The target is the FAD assembly factor SdhE from Rhodobacterales, a small helical protein whose family helps attach the FAD cofactor to succinate dehydrogenase. The sequence used may be only one domain of it.

Target sequence: MKQSSSKEPRDIREKRLRMRSMRRGTKEMDIILEGFVAMSLSNFDNGTLDEYEALLDENDQDLYQWISGQTDIPSQHTKVINLIKTYLHHKRG

The binder is an antibody Fv, a heavy-chain and a light-chain variable domain, numbered here straight along each chain.

Starting binder: VH: EVQLQQSGAELVRPGASVKLSCTASGFTSTSEQAHWVKQRPEQGLEWIGRIFLDTGIIRYAPKFQDKATITADTSSNTAYLQLSSLTSEDTAVYYCTRTKDGFFTYLAYWGQGTTLTVSS VL: DIQMTQTTSSLSASLGDRVTISCRASQDIYNNLNWYQQKPDGTVKLLIYYADTLYSGVPSRFSGSGSGTDYSLTISNLEQEDIATYFCQQDLNLRITFGGGTKVEIK

Folding the sequences together gives this model.
């Protein structure tokens, strides 16, 4: 029996976050985030999942600008944006 | 392959202005950043600023905010660096450099450098 | 601004030596660290990006490592053509900065 706050099973949370990643509203962000979660999401600890979920609350224009280096990354998103950049560097050199 | 060709050496007097150019060839991407870097004799590399070629968004290092003006002409694939109110401190080699595309920030391509000499 | 420090400004080594060049950032830069080679004639080339990824066409004797604030460039088998000055550079944020450079000479 699990203790503490209301809990979503890990597999359900992952499915929800994958769906949010693929349904962003711009084609560029759909492609980037879909590939990122396919490669990386299952390996995140809960803290990193929390940070990724918070990132998904941001709009696609801001996400694109942070990933492409057009604007500075807010401090609360630095870790996860850099995980996305790591994925992109491995896909394109 | 990608090549960056910079304009030739300049000898100018203090107080004047100069405009250096950097033309890219071999590019197939449309989303690059063009950067300018200064190197004084026997000194390190000092970032001046950059421009996104597709949007025109510019950033300068604070030291160069009132010294440098970066522009670009996308139809000729050319970036420019204008330096104003020249002093002996501006004597240096100036490099243009570019990112590979719009998603990566490393400086993949470098021009040959342009020597600027400010002499009275 | 994020300061990049290369404490060794110059080093001498023999052909065939393993050479390690250090670079320290004033804050965590999350592997947003690049290495450049400047030959004596002024030619500048990218060697390593994102801390440890070898750029296309760069000899495999070059490698990068590190994380957080501490990064290194290693040349596993020093060759004559490796006489150059090596610069680290961070691109975590919009105002990129370079280290002061480390000149490598053959003794």
């Amino acid at each position: 029996m699990k203790q503490s706050s209301s809990k979503e099973p890990r597999d359900i949370r992952e499915k929800r976050l994958r769906m949010r990643s693929m349904r962003r509203g711009t084609k560029e962000m759909d492609i980037i985030l879909e590939g990122f979660v396919a490669m990386s999401l299952s390996n995140f600890d809960n803290g990193t999942l929390d940070e990724y979920e918070a990132l998904l609350d941001e709009n696609d224009q801001d996400l694109y600008q942070w990933i492409s280096g057009q604007t500075d990354i807010p401090s609360q998103h630095t870790k996860v944006i850099n995980l996305i950049k790591t994925y992109l560097h491995h896909k394109r050199g | 392959e990608v090549q960056l060709q910079q304009s030739g050496a300049e000898l100018v007097r203090p107080g004047a202005s100069v405009k250096l150019s950097c033309t890219a060839s071999g590019f197939t991407s449309t989303s690059e950043q063009a950067h300018w870097v200064k190197q004084r004799p026997e000194q390190g590399l000092e970032w001046i600023g950059r421009i996104f070629l597709d949007t025109g968004i510019i950033r300068y290092a604070p030291k160069f905010q009132d010294k440098a003006t970066i522009t670009a002409d996308t139809s000729s694939n050319t970036a420019y660096l204008q330096l104003s109110s020249l002093t002996s401190e501006d004597t240096a080699v100036y490099y243009c450099t570019r990112t590979k595309d719009g998603f990566f920030t490393y400086l993949a391509y470098w021009g040959q450098g342009t020597t600027l000499t400010v002499s009275s | 601004d994020i300061q990049m420090t290369q404490t060794t400004s110059s080093l001498s080594a023999s052909l065939g030596d393993r050479v390690t060049i250090s670079c320290r950032a004033s804050q965590d830069i999350y592997n947003n660290l690049n290495w450049y080679q400047q030959k004596p004639d002024g030619t500048v080339k990218l060697l390593i990006y994102y801390a440890d990824t070898l750029y296309s066409g760069v000899p495999s004797r070059f490698s990068g490592s590190g994380s957080g604030t501490d990064y290194s460039l290693t040349i596993s088998n020093l060759e004559q053509e490796d006489i150059a000055t090596y610069f680290c550079q961070q691109d975590l944020n919009l105002r990129i900065t370079f280290g002061g450079g480390t000149k490598v000479e053959i003794k």

The site combined helical residues, among them Ile32, Tyr64, Ser68, Asn82, Lys85 and His89, with a polar loop from Gly69 to Ile73 and with Arg92 near the C-terminus. In the starting model, heavy-chain Phe103 and Phe104 covered Ile32, Tyr64, Leu88 and His89, while the light chain reached Thr78, Asn82, Thr86 and the loop. The structures were computed, and every effect described below rests on a structure prediction model's score for the interface, not on a measurement. Each variant was built on the parent sequence, the best design so far, and replaced it only if predicted to be better.

The first variant carried light-chain asparagine 32 to tyrosine, in CDR-L1. As far as binding the target goes, the mutation was predicted to be detrimental. Asn32 had hydrogen-bonded to target Asn82 and Lys85, and the model could not place the tyrosine reliably. A bulky ring is probably a poor stand-in for a compact amide here.

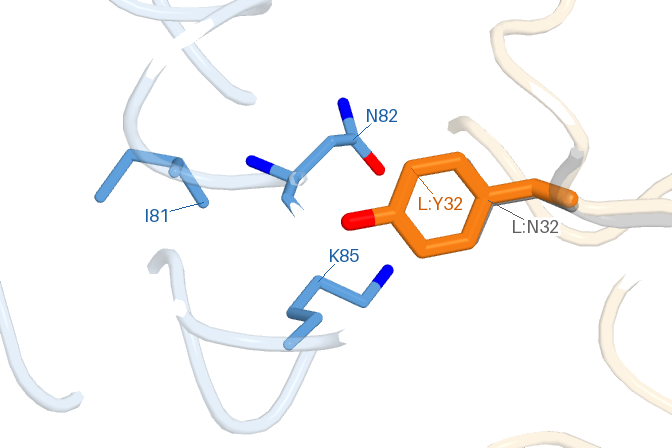
Light-chain asparagine 32 to tyrosine near target Ile81, Asn82 and Lys85, with the old side chain in gray, the new one in orange and the target in blue. Here and below, any dashes link polar atoms that lie close in one sampled model; some don't hold up in repeat predictions, and the text doesn't count them.

Next came light-chain leucine 94 to glutamate, in CDR-L3. The predicted interaction with the target suffered. Leu94 had lain against Gln70, Thr71 and Asp72, and its backbone had hydrogen-bonded to Asp72. The glutamate had no dependable position, perhaps because its negative charge was unwelcome beside Asp72.

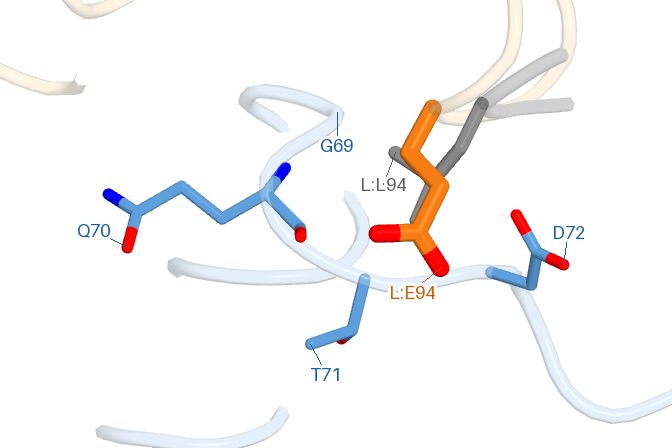
Light-chain leucine 94 to glutamate near target Gly69, Gln70, Thr71 and Asp72.

Another variant paired heavy-chain phenylalanine 104 to tryptophan, in CDR-H3, with light-chain leucine 94 to tyrosine. Binding to the target probably deteriorated. Phe104 had packed against Leu88, His89 and Arg92, and Leu94 against the polar loop; neither replacement was placed with confidence. Both new side chains are larger, so crowding is possible, but the pair cannot show which one did the harm.

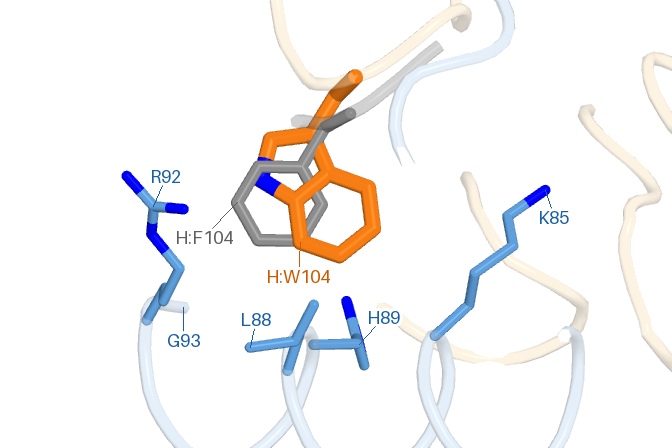
Heavy-chain phenylalanine 104 to tryptophan near target Lys85, Leu88, His89, Arg92 and Gly93.

Light-chain leucine 94 to valine, compared with the parent sequence, was predicted to enhance affinity for the target by a large margin, and it became the new parent. Valine gave up Gln70 but still packed on Thr71 and Asp72 and kept the backbone hydrogen bond to Asp72. Elsewhere, the side chains of heavy-chain Gln33 and Arg59 gained hydrogen bonds to the backbones of Ser68 and Gln70, and light-chain Asn93 settled against Asp72. A smaller nonpolar side chain may simply fit this loop better.

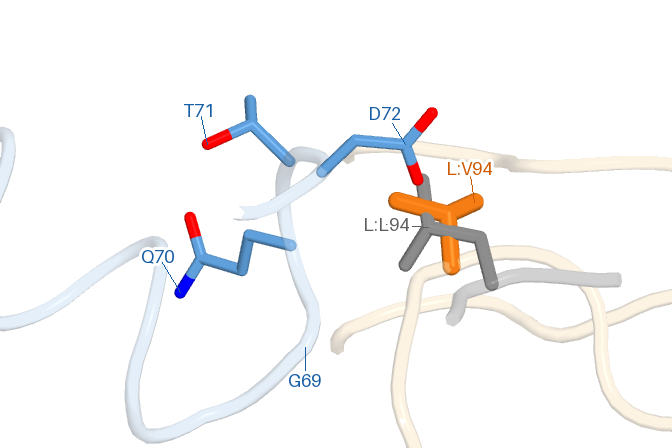
Light-chain leucine 94 to valine near target Gly69, Gln70, Thr71 and Asp72.

The next variant changed light-chain leucine 92 to alanine, also in CDR-L3. The predicted binding verdict was worsened. Leu92 had made only marginal contact with Ile73, Asn82 and Lys85, and alanine made none that lasted. Light-chain Asn93 also lost its contacts with Asp72 and Ile73, and light-chain Tyr50 its hydrogen bond to the Asn82 backbone. New hydrogen bonds from heavy-chain Asp54 and Thr55 did not compensate. The leucine's bulk may help support its neighbors.

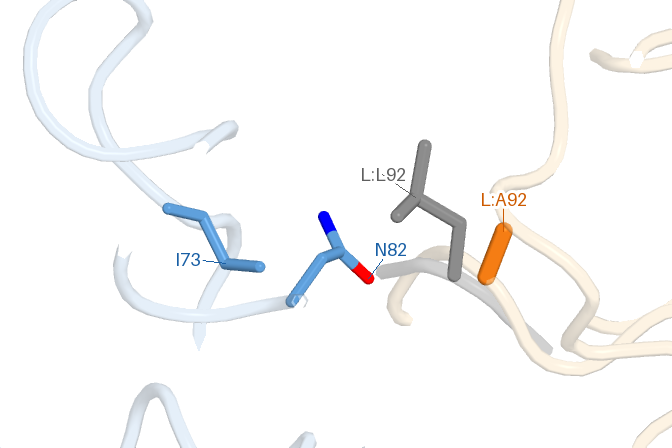
Light-chain leucine 92 to alanine near target Ile73 and Asn82.

Swapping in light-chain tyrosine 30 to glutamate together with asparagine 32 to threonine, both in CDR-L1, was expected to leave a much weaker binder of the target. Tyr30 had packed on Thr78 and Asn82, beside Asn32's hydrogen bonds to Asn82 and Lys85. Neither new side chain was confidently placed. Losing an aromatic ring and an amide at once plausibly hurt, though their shares are unknown.

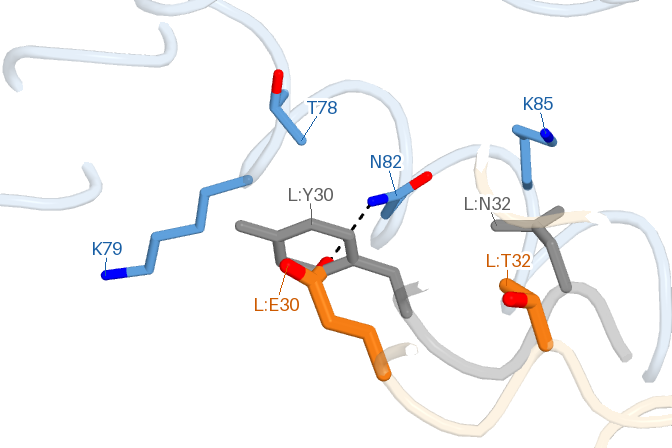
Light-chain tyrosine 30 to glutamate and asparagine 32 to threonine near target Thr78, Lys79, Asn82 and Lys85.

Heavy-chain threonine 105 to glutamate, in CDR-H3, came next. As far as binding the target goes, it was predicted to be strongly detrimental. Thr105 had only grazed Ser68 and Gly69, whereas the glutamate side chain hydrogen-bonded to the Gly69 backbone. Light-chain Tyr50 lost its bond to the Asn82 backbone. The larger, charged side chain may have cost more than its new bond returned.

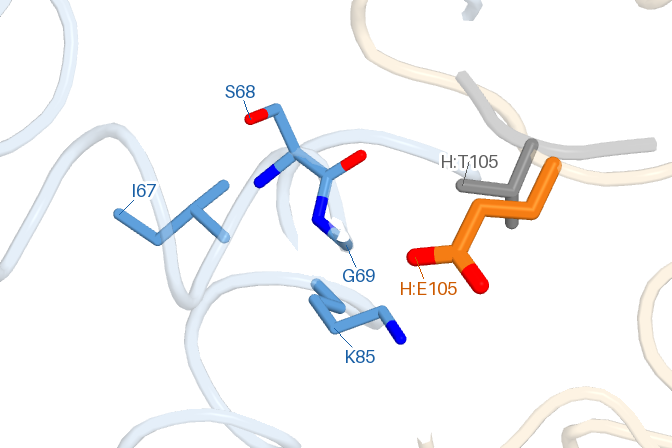
Heavy-chain threonine 105 to glutamate near target Ile67, Ser68, Gly69 and Lys85.

Light-chain leucine 92 was then changed to glycine. The predicted interaction with the target suffered badly. Only a faint contact with Lys85 remained, and light-chain Asn93 again lost Asp72 and Ile73. As with alanine, the missing bulk is the likeliest reason.

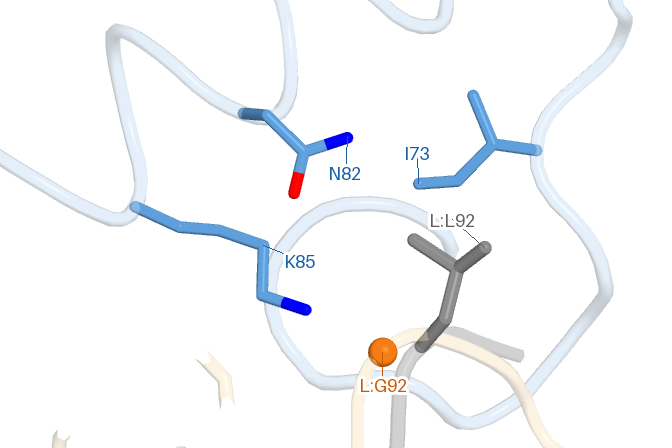
Light-chain leucine 92 to glycine near target Ile73, Asn82 and Lys85.

The next variant joined two CDR-H3 mutations, heavy-chain glycine 102 to isoleucine and tyrosine 106 to glutamate. Binding to the target probably improved, and both were carried forward. Gly102 had scarcely met Tyr64 and Ser68, while isoleucine packed on both, and neighboring Phe103 also reached Ser68. Tyr106 had hydrogen-bonded to the Gly93 backbone; Glu106 instead formed a salt bridge with Arg92. Added nonpolar surface and paired opposite charges both make sense, but their contributions were not separated.

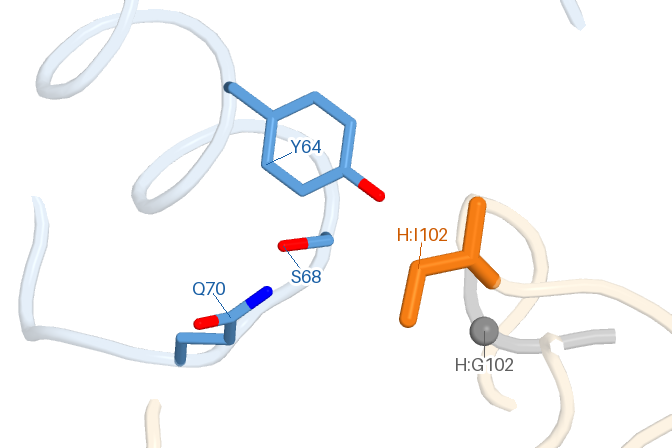
Heavy-chain glycine 102 to isoleucine near target Tyr64, Ser68 and Gln70.

Light-chain tyrosine 30 to arginine with aspartate 91 to glutamate, compared with the parent sequence, was predicted to reduce affinity for the target sharply. Tyr30 had packed on Thr78 and Asn82, and Asp91 had barely met Lys85. Neither replacement was reliably placed. Loss of the aromatic ring could explain much of this, as it could for glutamate at position 30, but both variants carried a second mutation.

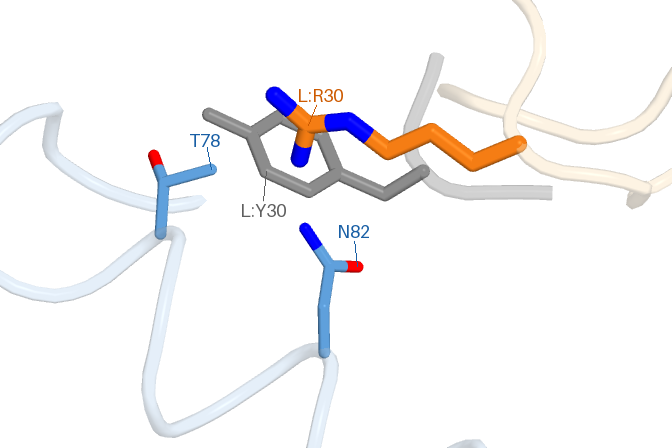
Light-chain tyrosine 30 to arginine near target Thr78 and Asn82.

A further variant combined heavy-chain arginine 59 to threonine, in CDR-H2, with light-chain tyrosine 50 to asparagine, in CDR-L2. The predicted binding verdict was worsened. Thr59 lost the hydrogen bond to the Gln70 backbone. Asn50 kept contact with His89 but gave up Thr86 and the Asn82 backbone. The smaller side chain at position 50 probably covered too little, although this pair alone cannot prove it.

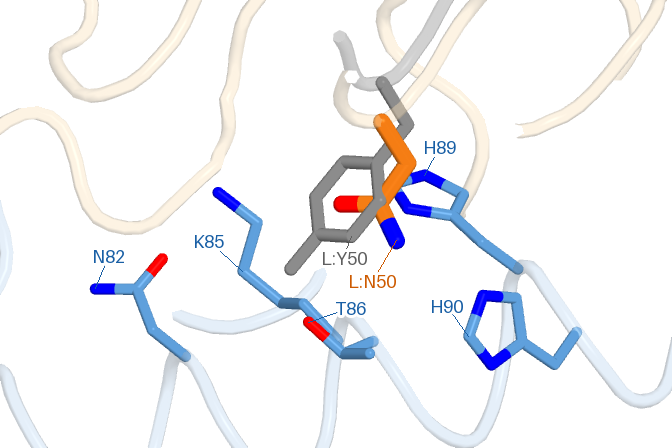
Light-chain tyrosine 50 to asparagine near target Asn82, Lys85, Thr86, His89 and His90.

Swapping in heavy-chain arginine 59 to asparagine was expected to leave about as good a binder of the target, so the parent stayed. The bond to the Gln70 backbone disappeared, as did that of heavy-chain Gln33 to Ser68, while heavy-chain Asp101 gained a salt bridge with Arg92. That new charge pairing may have offset the losses.

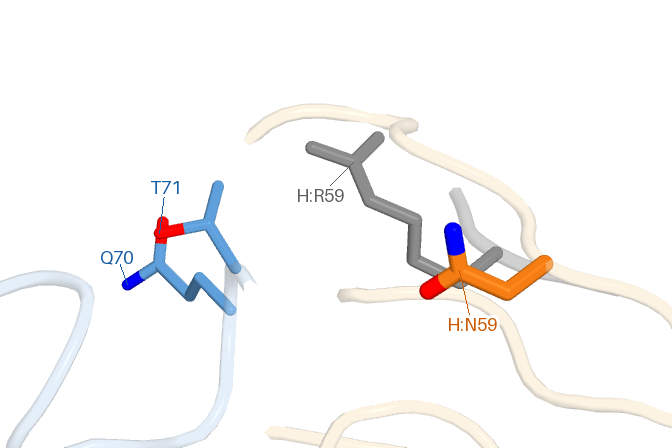
Heavy-chain arginine 59 to asparagine near target Gln70 and Thr71.

Heavy-chain threonine 105 to serine was tested with light-chain asparagine 93 to tyrosine. As far as binding the target goes, the pair was predicted to be detrimental. Ser105 kept the same slight touch on Ser68. Tyr93 still packed on Asp72 but lost the side-chain hydrogen bond to the Ile73 backbone, and contacts weakened elsewhere. Asparagine's small polar side chain may suit this spot better, but the test was not isolated.

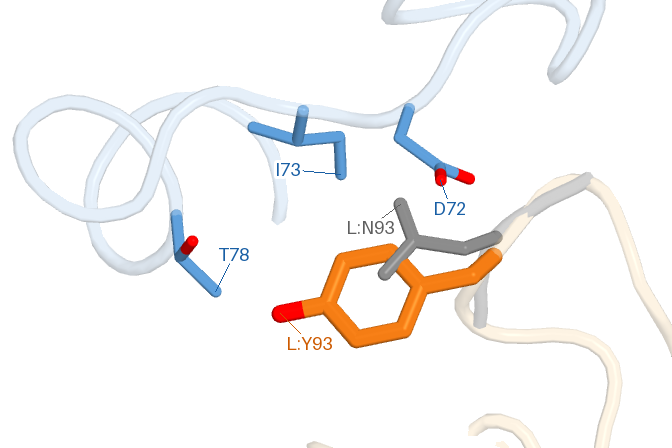
Light-chain asparagine 93 to tyrosine near target Asp72, Ile73 and Thr78.

With heavy-chain phenylalanine 52 to arginine, in CDR-H2, the predicted interaction with the target was essentially unaffected, and the parent stayed. Arg52 still packed on Gln70, though no longer on Gly69. Heavy-chain Arg50 gained a hydrogen bond to the Gln70 backbone as Gln33 and Arg59 lost theirs. Arginine's long side chain can apparently cover Gln70 adequately.

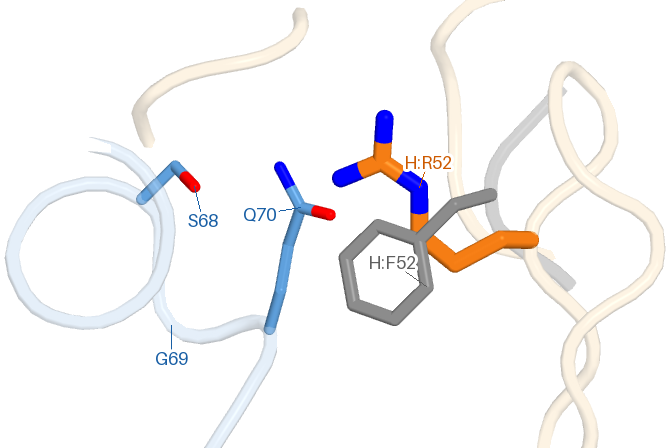
Heavy-chain phenylalanine 52 to arginine near target Ser68, Gly69 and Gln70.

For heavy-chain phenylalanine 104 to serine with light-chain valine 94 to methionine, binding to the target probably deteriorated greatly. Ser104 exchanged packing on Leu88, His89 and Arg92 for one hydrogen bond to Arg92. Met94 touched Gln70, Thr71 and Asp72 but lost the backbone bond to Asp72. The missing aromatic surface is a plausible cause, though methionine may share the blame.

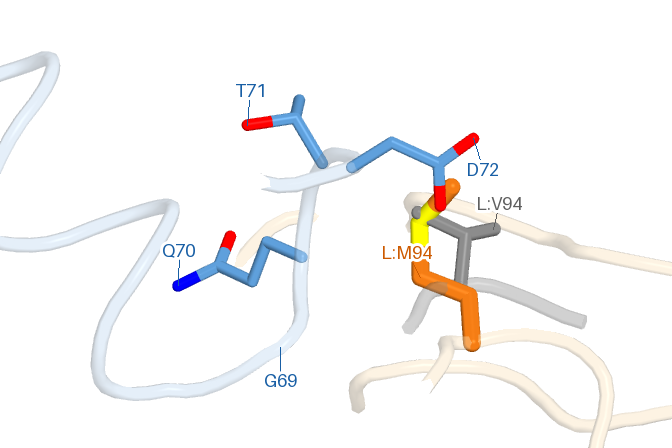
Light-chain valine 94 to methionine near target Gly69, Gln70, Thr71 and Asp72.

Heavy-chain arginine 59 to proline with isoleucine 102 to valine, compared with the parent sequence, was predicted to preserve affinity for the target, and the parent stayed. Pro59 made no lasting contact. Val102 still packed on Tyr64 but not Ser68, while heavy-chain Arg50 and Asp54 gained contacts with Gly69, Tyr64 and Gln70. Valine is only slightly smaller than isoleucine, which may be why little changed.

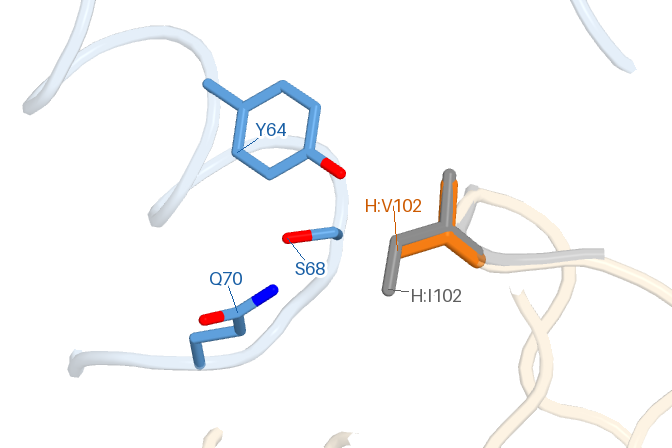
Heavy-chain isoleucine 102 to valine near target Tyr64, Ser68 and Gln70.

Heavy-chain isoleucine 57 to asparagine, in CDR-H2, was joined with light-chain tyrosine 50 to tryptophan. The predicted binding verdict was improved, and both mutations were carried forward. Asn57 met Gln70 as lightly as isoleucine had. Trp50 lost the hydrogen bonds to Thr86 and the Asn82 backbone but packed on Lys85 as well as Thr86 and His89. Its broader aromatic surface may have repaid those losses, though the pair leaves the credit unsettled.

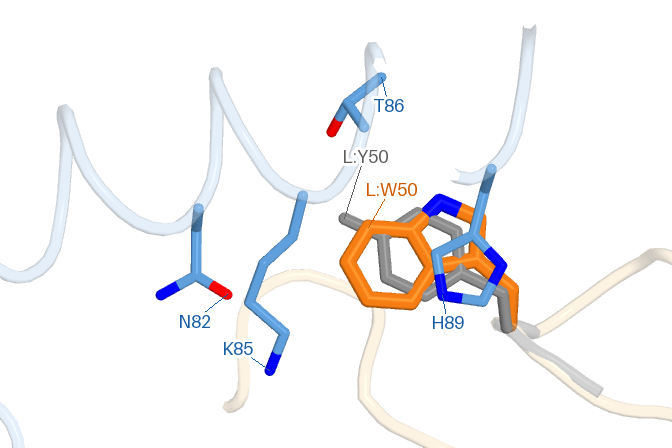
Light-chain tyrosine 50 to tryptophan near target Asn82, Lys85, Thr86 and His89.

The best design overall was this last parent, predicted to bind far better than the starting sequence. It carries light-chain Val94 and Trp50 and heavy-chain Ile102, Glu106 and Asn57.

Best binder: VH: EVQLQQSGAELVRPGASVKLSCTASGFTSTSEQAHWVKQRPEQGLEWIGRIFLDTGNIRYAPKFQDKATITADTSSNTAYLQLSSLTSEDTAVYYCTRTKDIFFTELAYWGQGTTLTVSS VL: DIQMTQTTSSLSASLGDRVTISCRASQDIYNNLNWYQQKPDGTVKLLIYWADTLYSGVPSRFSGSGSGTDYSLTISNLEQEDIATYFCQQDLNVRITFGGGTKVEIK

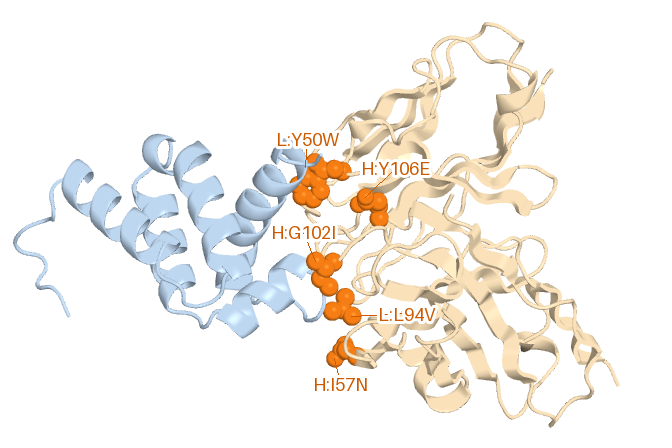
The complete modelled complex, with the target in pale blue, the binder in pale orange and the side chains that differ from the start as orange spheres.

Taken together, the predictions favor a binder that meets the helices with aromatic and nonpolar side chains and answers the polar edges precisely. In the heavy chain, Phe103 and Phe104 cover the patch from Ile32 and Tyr64 to His89; both changes tried at 104 scored worse, though always with a partner mutation. Position 102 seems to suit a branched nonpolar side chain against Tyr64, and an acid at 106 can pair with Arg92. Glutamate at 105 is best avoided. Positions 52 and 59 look more forgiving.

In the light chain, position 94 favors a small, branched nonpolar side chain against Thr71 and Asp72. Glutamate there was predicted to be harmful, and tyrosine and methionine appeared only in weaker pairs. Leu92 is worth keeping despite its slight contact, since both smaller replacements scored worse. Asn32 serves Asn82 and Lys85, and Tyr30 seems to need its ring, as both charged replacements fell in weaker pairs. At position 50, a broad aromatic looks preferable to asparagine over Thr86 and His89, with the caution that neither change was tested alone.